# Design review: a minibinder against a DUF6950 domain-containing protein

The target was the DUF6950 domain-containing protein from Asticcacaulis sp. AC466.

Target sequence: MNSNRLGGFLDRAFDTPFGWRTHDCLIWPANWVALVSGRDPAAPWRNAYHDARSALRLVSDAGGIEALVRTAMAREGFEMTDTPTVGDVGLVHIISGRGVAELAGGICTAPGHWCNLTANGLLEGRARHALAFRIEAA

Starting binder sequence: MEKTVREMLKERGLEEEFDLELLEKNMDPSMLVKLEFFLNRVEREGKTQREVIEEYEERKKKEKKEGFFFFLSSPSFSSFLKILKKIFLN

Predicted complex (target, then binder):
């Protein structure tokens, strides 16, 4: 189920322009979680920012992106996994286009492989997760 | 593996349109995701498989020209495109 729906979700996301609050590195994986599970870990965020600066403020106020995501996922009852599979979500170590290491929200496309939405589009490839959560269909 | 290539194609009435042995030989979770990505595009746009493959090749060229590491230019998607071309264009 999850892998079948994920390909279609990626297809729709592939053509959607990046937009803070609606189609960004935090909201995009949360949209997937809401679609598959019926529970929305991003509900408190969806009106909390509108640009990069306000997004960074949200992250900072939460104590960092790991704290933000961990709290949101725990509130909705999602369990962590150290062996993420297709359709799971998490925070992933990526190298930005300027060569800067950062953590970004993403969706697992295969063991050890992640898709991340960036301002420059969807990236997909091998990456290490810092946190990952099992996502099962409702 | 949560769903086989055969099951994915059967849902769409395409079981007889593909070389199942070739597809199944290249089965990993990443390949299945990319196959669904492709099939949904074909269905949603009403295009032939050839037209979608050609579109991906053109968009892949644009990605490489601009110097970004995008979805279509990833090593895994490039491998997937080679398989599609063998099935539909050769």
């Amino acid at each position: 189920m999850n892998s079948n729906r994920l390909g279609g979700f990626l297809d729709r996301a592939f053509d959607t322009p990046f937009g803070w609050r609606t189609h960004d590195c935090l909201i995009w994986p949360a949209n997937w979680v809401a679609l598959v599970s019926g529970r929305d870990p991003a509900a408190p965020w969806r009106n909390a920012y509108h640009d990069a600066r306000s997004a960074l403020r949200l992250v900072s106020d939460a104590g960092g992106i790991e704290a933000l995501v961990r709290t949101a996922m725990a509130r909705e009852g999602f369990e962590m996994t150290d062996t993420p599979t297709v359709g799971d979500v998490g925070l992933v170590h990526i190298i930005s286009g300027r060569g800067v290491a950062e953590l970004a929200g993403g969706i697992c496309t295969a063991p050890g492989h992640w898709c991340n939405l960036t301002a420059n589009g969807l990236l997909e490839g091998r990456a290490r997760h810092a946190l990952a959560f099992r996502i099962e269909a409702a | 593996m949560e769903k086989t290539v055969r099951e994915m194609l059967k849902e769409r009435g395409l079981e007889e349109e593909f070389d199942l042995e070739l597809l199944e030989k290249n089965m990993d979770p990443s390949m299945l995701v990319k196959l669904e990505f492709f099939l949904n595009r074909v269905e949603r746009e009403g295009k032939t498989q050839r037209e979608v493959i050609e579109e991906y090749e053109e968009r892949k060229k644009k990605e490489k020209k601009e110097g970004f590491f995008f979805f279509l230019s990833s090593p895994s998607f490039s491998s997937f495109l080679k398989i599609l071309k063998k099935i539909f264009l050769n």

All structures and effects described here were predicted by computation and judged at the binding interface, not measured.

## 1. Phe37His

Phe37His, in binder helix 3, was predicted to destabilize the complex. Phe37 had rested against target Leu10, Asp11 and Phe14, whereas the variant could not be placed reliably. Histidine was probably too small or polar for this largely hydrophobic patch. The starting design remained the current lead.

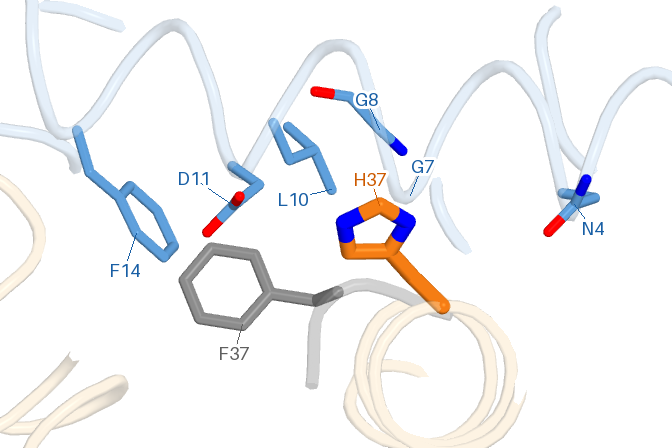
Phe37His near target Leu10, Asp11 and Phe14, with the old side chain gray, the new one orange and target residues blue. Each close-up shows one of several predicted models, with close polar atoms joined by dashes; the discussion ignores those that don't recur across predictions.

## 2. Leu72Trp

Leu72Trp, in the binder loop between helices 4 and 5, gave a poorer predicted binder and was dropped. Leu72 had lain against target Phe14, but with tryptophan no dependable binding arrangement emerged. The bulky indole may have lacked room.

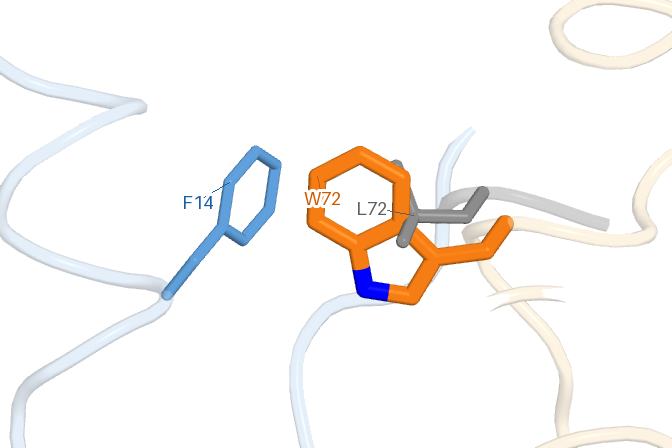
Leu72Trp beside target Phe14.

## 3. Phe71Leu

Phe71Leu, in the same loop, left predicted binding about the same and was not adopted. Leucine lost contact with target Leu10 and Cys115 but still met Phe14, Leu122 and Glu124, and kept the main-chain hydrogen bond to Leu122. The aromatic ring therefore seemed dispensable.

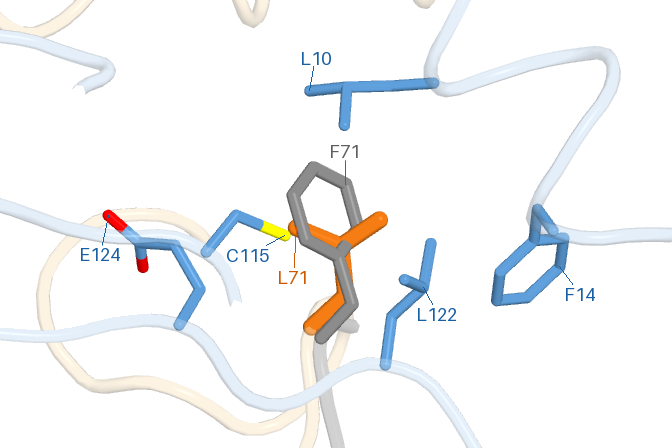
Phe71Leu among target Leu10, Phe14, Cys115, Leu122 and Glu124.

## 4. Glu45Gln

With Glu45Gln in helix 3, the modelled interface improved greatly. Glu45 had held a negative charge near target Asp15, while the similarly sized, neutral glutamine only grazed that residue. Relief of repulsion was the likely cause. Binder Asn40 also gained a hydrogen bond to target Asp11, and binder Ser74 settled against target Glu124. This variant became the current lead.

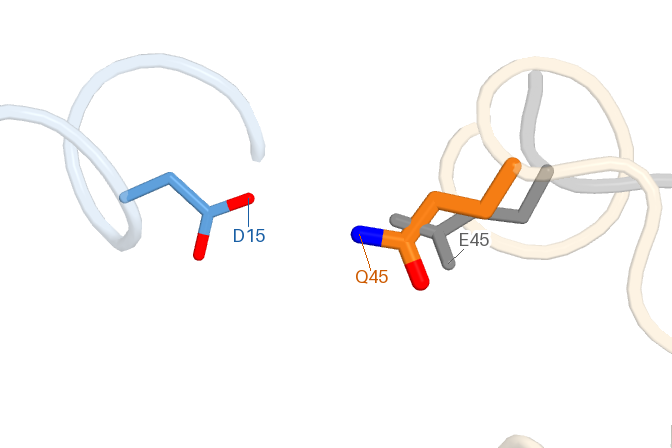
Glu45Gln beside target Asp15.

## 5. Lys34Leu, Glu36Asp, Phe70Ser and Phe71Met

Lys34Leu and Glu36Asp in helix 3, with Phe70Ser and Phe71Met in the loop, were predicted to stabilize the complex, and all were carried forward. Position 34 had no lasting contact in either the current lead or the variant. Asp36 kept the hydrogen bond to the backbone of target Gly7 but no longer reached Arg5.

Phe70 had covered target Asn120, Gly121 and Leu123, whereas serine only brushed Leu122 and Leu123. The flexible Met71 exchanged target Leu10 and Cys115 for Phe14 and Leu123, preserving the main-chain bond. Elsewhere, binder Ser30 met target His113, binder Val33 met target Thr109, and binder Asn40 lost its bond to target Asp11. No single substitution could be credited.

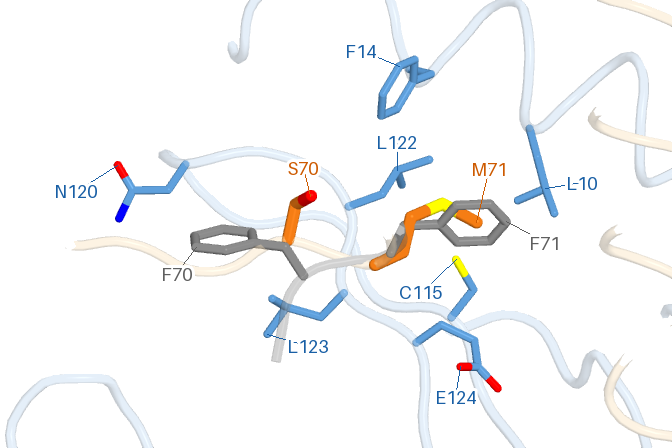
Phe71Met and Phe70Ser with target Leu10, Phe14, Cys115, Asn120, Leu122, Leu123 and Glu124.

## 6. Tyr56Leu

The predicted effect of Tyr56Leu, in helix 4, was positive, and it joined the current lead. Tyrosine had made no consistent contact, while leucine reached target Phe14, suggesting that a compact aliphatic group fitted more easily beside that ring. New hydrogen bonds also linked binder Glu11 to target Asn4 and binder Arg59 to the backbone of target Phe14, so the benefit may have been partly indirect.

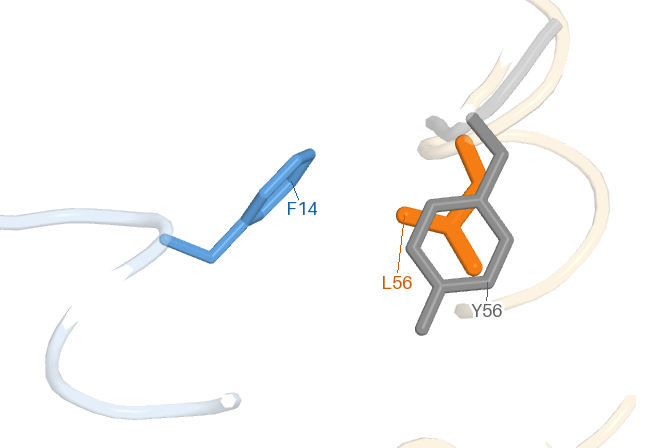
Tyr56Leu beside target Phe14.

## 7. Glu2Lys, Phe37Trp, Arg41Asn and Ser74Asn

A variant combining Glu2Lys near the N-terminus, Phe37Trp and Arg41Asn in helix 3, and Ser74Asn in the loop was predicted to bind far worse and was discarded. The binder sat differently on the target. Trp37 kept target Phe14 but left Leu10 and Asp11, bonding instead to the Leu122 backbone.

The salt bridges from Arg41 to target Asp11 and Asp15 vanished, and Asn41 lay by target Leu123 and the Glu124 backbone. Asn74 lost serine's hydrogen bond to target Glu124, and Lys2 lost a marginal contact with target Val86. Lost charge pairing and extra bulk at position 37 plausibly contributed, though neither was isolated.

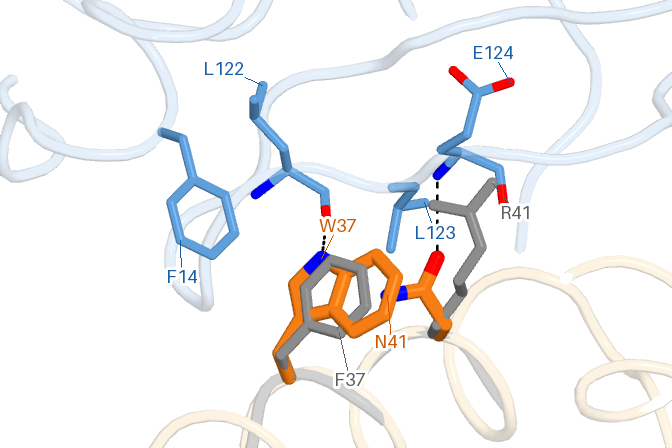
Arg41Asn and Phe37Trp near target Phe14, Leu122, Leu123 and Glu124, with the old binder laid onto the new pose.

## 8. Phe37Leu and Met71Phe

The modelled interface deteriorated sharply with Phe37Leu in helix 3 and Met71Phe in the loop, and neither was kept. Leu37 retained target Leu10 and Asp11 and added Gly7 but lost Phe14, while Phe71 had the same partners as methionine. Binder Lys3 approached the like-charged target Arg5, and binder Glu11 traded its bond to target Asn4 for a salt bridge with Arg5. Losing the ring at position 37 was a plausible but unproven cause.

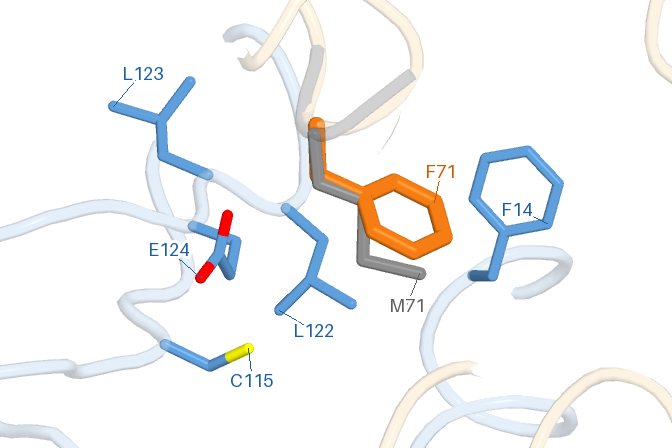
Met71Phe among target Phe14, Cys115, Leu122, Leu123 and Glu124.

## 9. Arg41Phe, Leu56Ser, Phe69Trp and Met71Ile

Arg41Phe in helix 3, Leu56Ser in helix 4, and Phe69Trp and Met71Ile in the loop made a far poorer predicted binder, which was set aside. Its position on the target was too uncertain for new contacts to be read. Phenylalanine could not replace the salt bridges to target Asp11 and Asp15, and serine offered target Phe14 little hydrophobic surface. Either may have mattered, as might the loop changes beside target Leu123.

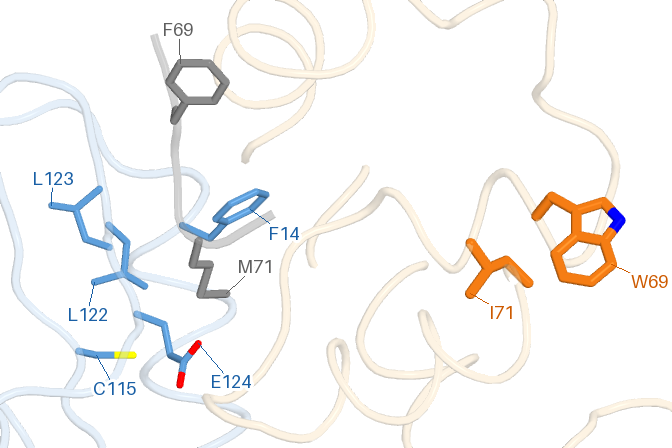
Met71Ile and Phe69Trp near target Phe14, Leu122 and Leu123, with the variant laid onto the earlier design's pose.

## 10. Asn40Ser and Phe69Pro

Asn40Ser in helix 3 and Phe69Pro in the loop made a better predicted binder, which became the current lead. Asn40 had leaned on target Gly7 and Gly8, and the shorter serine hydrogen-bonded to the Gly8 backbone. Proline, like phenylalanine, only skimmed target Leu123, but may have stiffened the loop. Binder Phe68 gained contact with target Asn120, while binder Leu56 lost target Phe14. Either substitution could have supplied the gain.

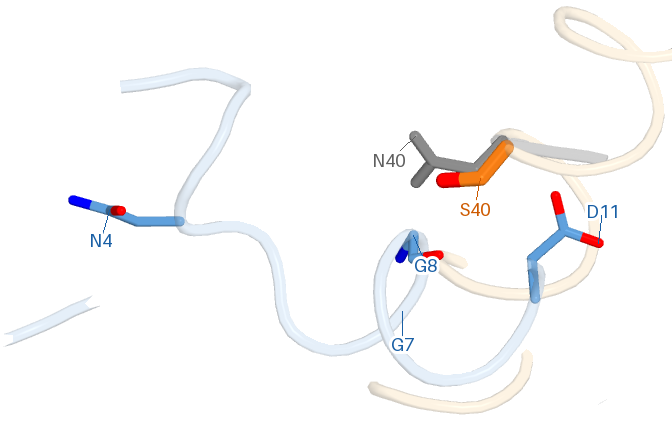
Asn40Ser near target Asn4, Gly7, Gly8 and Asp11.

## 11. Asp36Met, Met71Phe, Leu72Phe and Ser79Phe

Asp36Met in helix 3, Met71Phe and Leu72Phe in the loop, and Ser79Phe in helix 5 were predicted to destabilize the complex severely and were rejected. Met36 gave up the hydrogen bond to target Gly7 and lay against Ser3 and Asn4. Phe71 lost target Leu123, Phe72 still met target Phe14, and position 79 stayed off the interface. Binder Leu32 and Val33 gained target Ser3, and binder Ser40 bonded to target Asp11. The lost Gly7 bond or a crowded loop may have outweighed these additions.

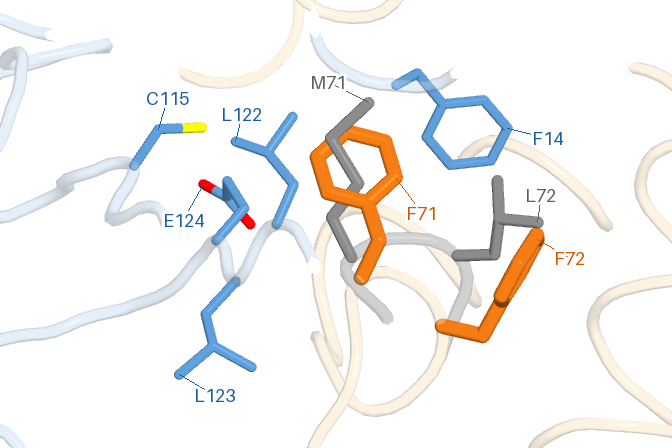
Met71Phe and Leu72Phe with target Phe14, Cys115, Leu122, Leu123 and Glu124.

## 12. Arg59Val and Pro69Phe

Arg59Val in helix 4 and Pro69Phe in the loop had a negative predicted effect, so the current lead stood. Arg59 had touched target Phe14, bonded to its backbone and formed a salt bridge with Asp15, whereas valine scarcely reached Phe14. Position 69 stayed at the fringe of target Leu123. The cost could have come from the altered contacts at position 59, a looser loop, or both.

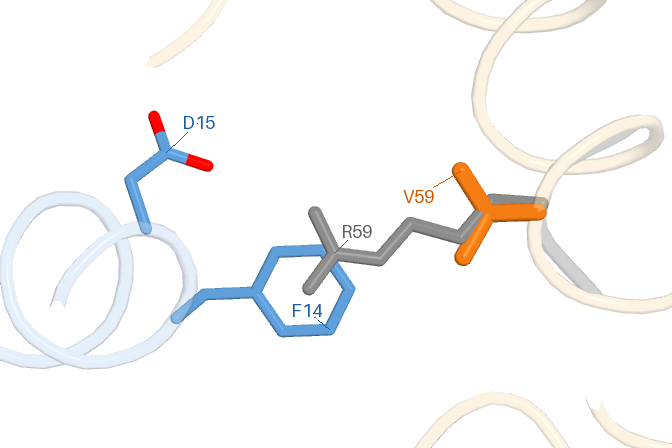
Arg59Val beside target Phe14 and Asp15.

## 13. Leu72Ile

The loop substitution Leu72Ile had an essentially neutral predicted effect and was not retained. Both isomers rested against target Phe14, suggesting that branching mattered little for an aliphatic side chain of this size.

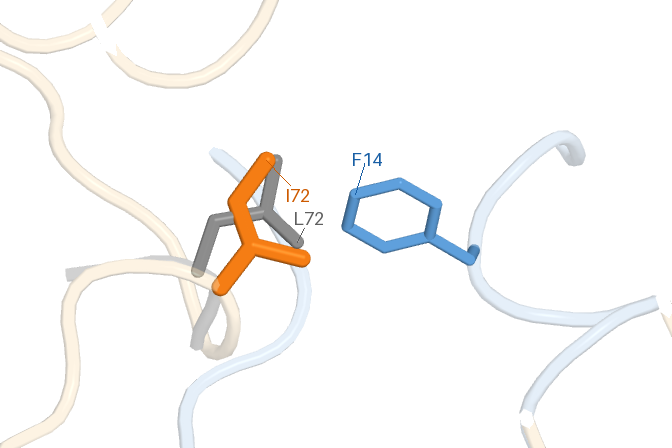
Leu72Ile beside target Phe14.

## 14. Glu2Val, Lys10Glu, Lys61Glu and Ile87Gln

Glu2Val near the N-terminus, with Lys10Glu, Lys61Glu and Ile87Gln in helices 1, 4 and 5, left the modelled interface about as good as before. None of these positions engaged the target persistently before or after, which probably explained the result. The current lead was unchanged.

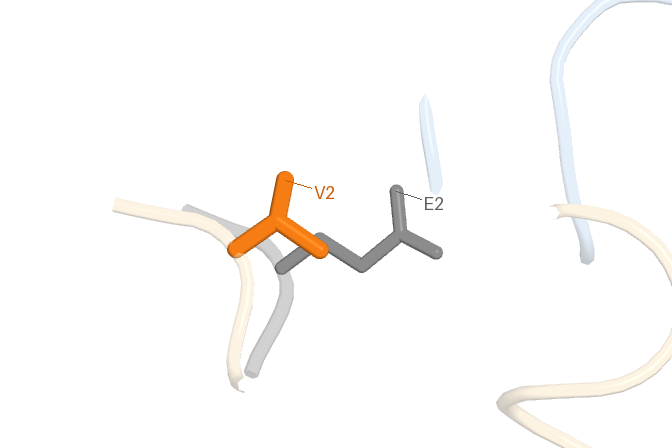
Glu2Val, with no target residue close enough to be drawn.

## 15. Arg59Gln

With Arg59Gln in helix 4, the variant was predicted to bind about as well as the current lead and was not taken forward. Glutamine lost the salt bridge to target Asp15 and the bond to the Phe14 backbone, keeping only a glancing contact with Phe14. Those interactions thus appeared dispensable, so the setback in variant 12 more likely arose from valine itself or from removing Pro69.

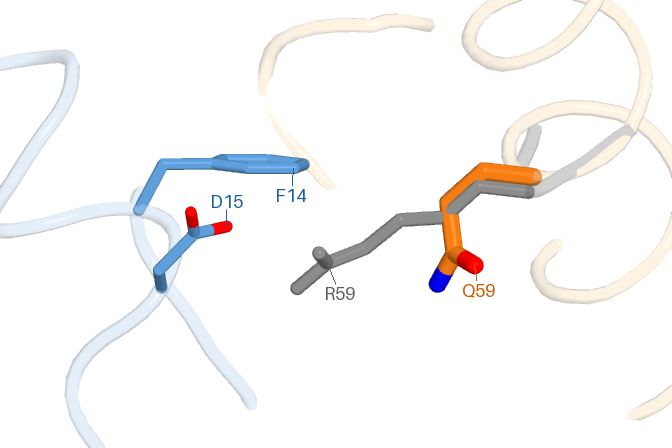
Arg59Gln beside target Phe14 and Asp15.

## 16. Phe37His and Ser40His

The predicted effect of Phe37His with Ser40His, both in helix 3, was strongly negative, and both were dropped. His37 kept target Leu10, Asp11 and Phe14 and added Gly7. His40 touched target Gly7 and Gly8 without serine's hydrogen bond, and binder Leu56 regained target Phe14. As in variant 1, a polar ring probably suited the hydrophobic patch poorly, and the lost bond may have added to the cost.

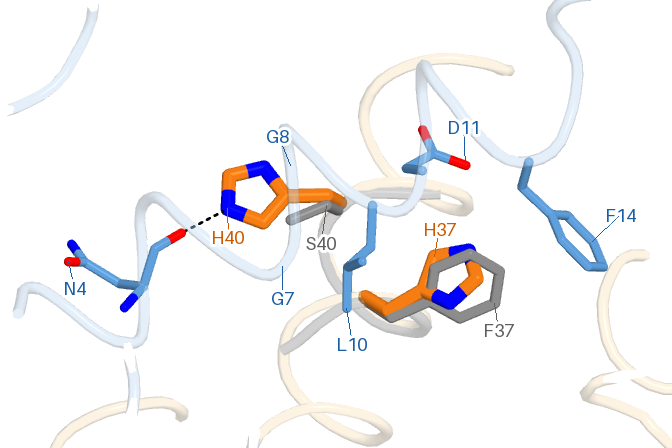
Phe37His and Ser40His near target Gly7, Gly8, Leu10, Asp11 and Phe14.

## Final design and what the target favors

Variant 10 was the best overall and was predicted to bind far better than the start, with a confidently modelled interface. It carried Lys34Leu, Glu36Asp, Asn40Ser, Glu45Gln, Tyr56Leu, Phe69Pro, Phe70Ser and Phe71Met.

Final binder sequence: MEKTVREMLKERGLEEEFDLELLEKNMDPSMLVLLDFFLSRVERQGKTQREVIEELEERKKKEKKEGFPSMLSSPSFSSFLKILKKIFLN

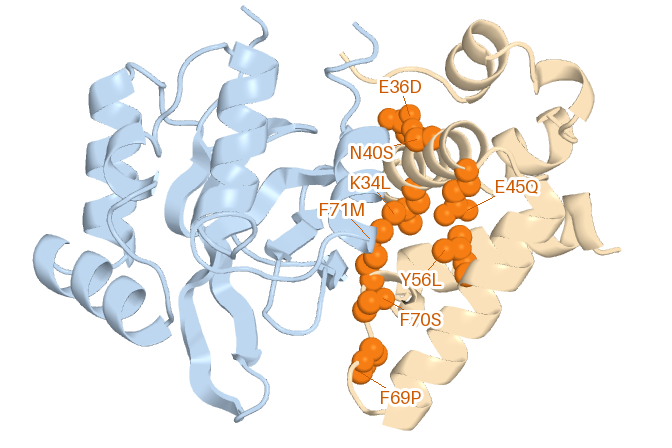
The final complex, with the target pale blue, the binder pale orange and side chains that differ from the start as orange spheres.

The predictions favored hydrophobic packing around target Leu10 and Phe14. Binder position 37 did best as phenylalanine: every variant replacing it fared worse, although only histidine was tried alone. Position 72 accepted leucine or isoleucine, but not tryptophan. Position 71 suited a hydrophobic residue with its backbone bonded to target Leu122, and methionine's advantage there was never isolated.

Opposite target Asp11 and Asp15, the favored designs kept binder Arg41 and Arg44 and had neutral glutamine at position 45, the clearest single gain. Arg44 was never varied, and Arg59 could give way to glutamine. Short polar binder residues supplied hydrogen bonds, from Asp36 and Ser40 to the backbone of target Gly7 and Gly8, and from Ser74 to target Glu124. The predictions argued against negative charge near target Asp15 and, less certainly because the substitutions came in groups, against removing Arg41, enlarging positions 36 and 40, or adding aromatic bulk back to the loop.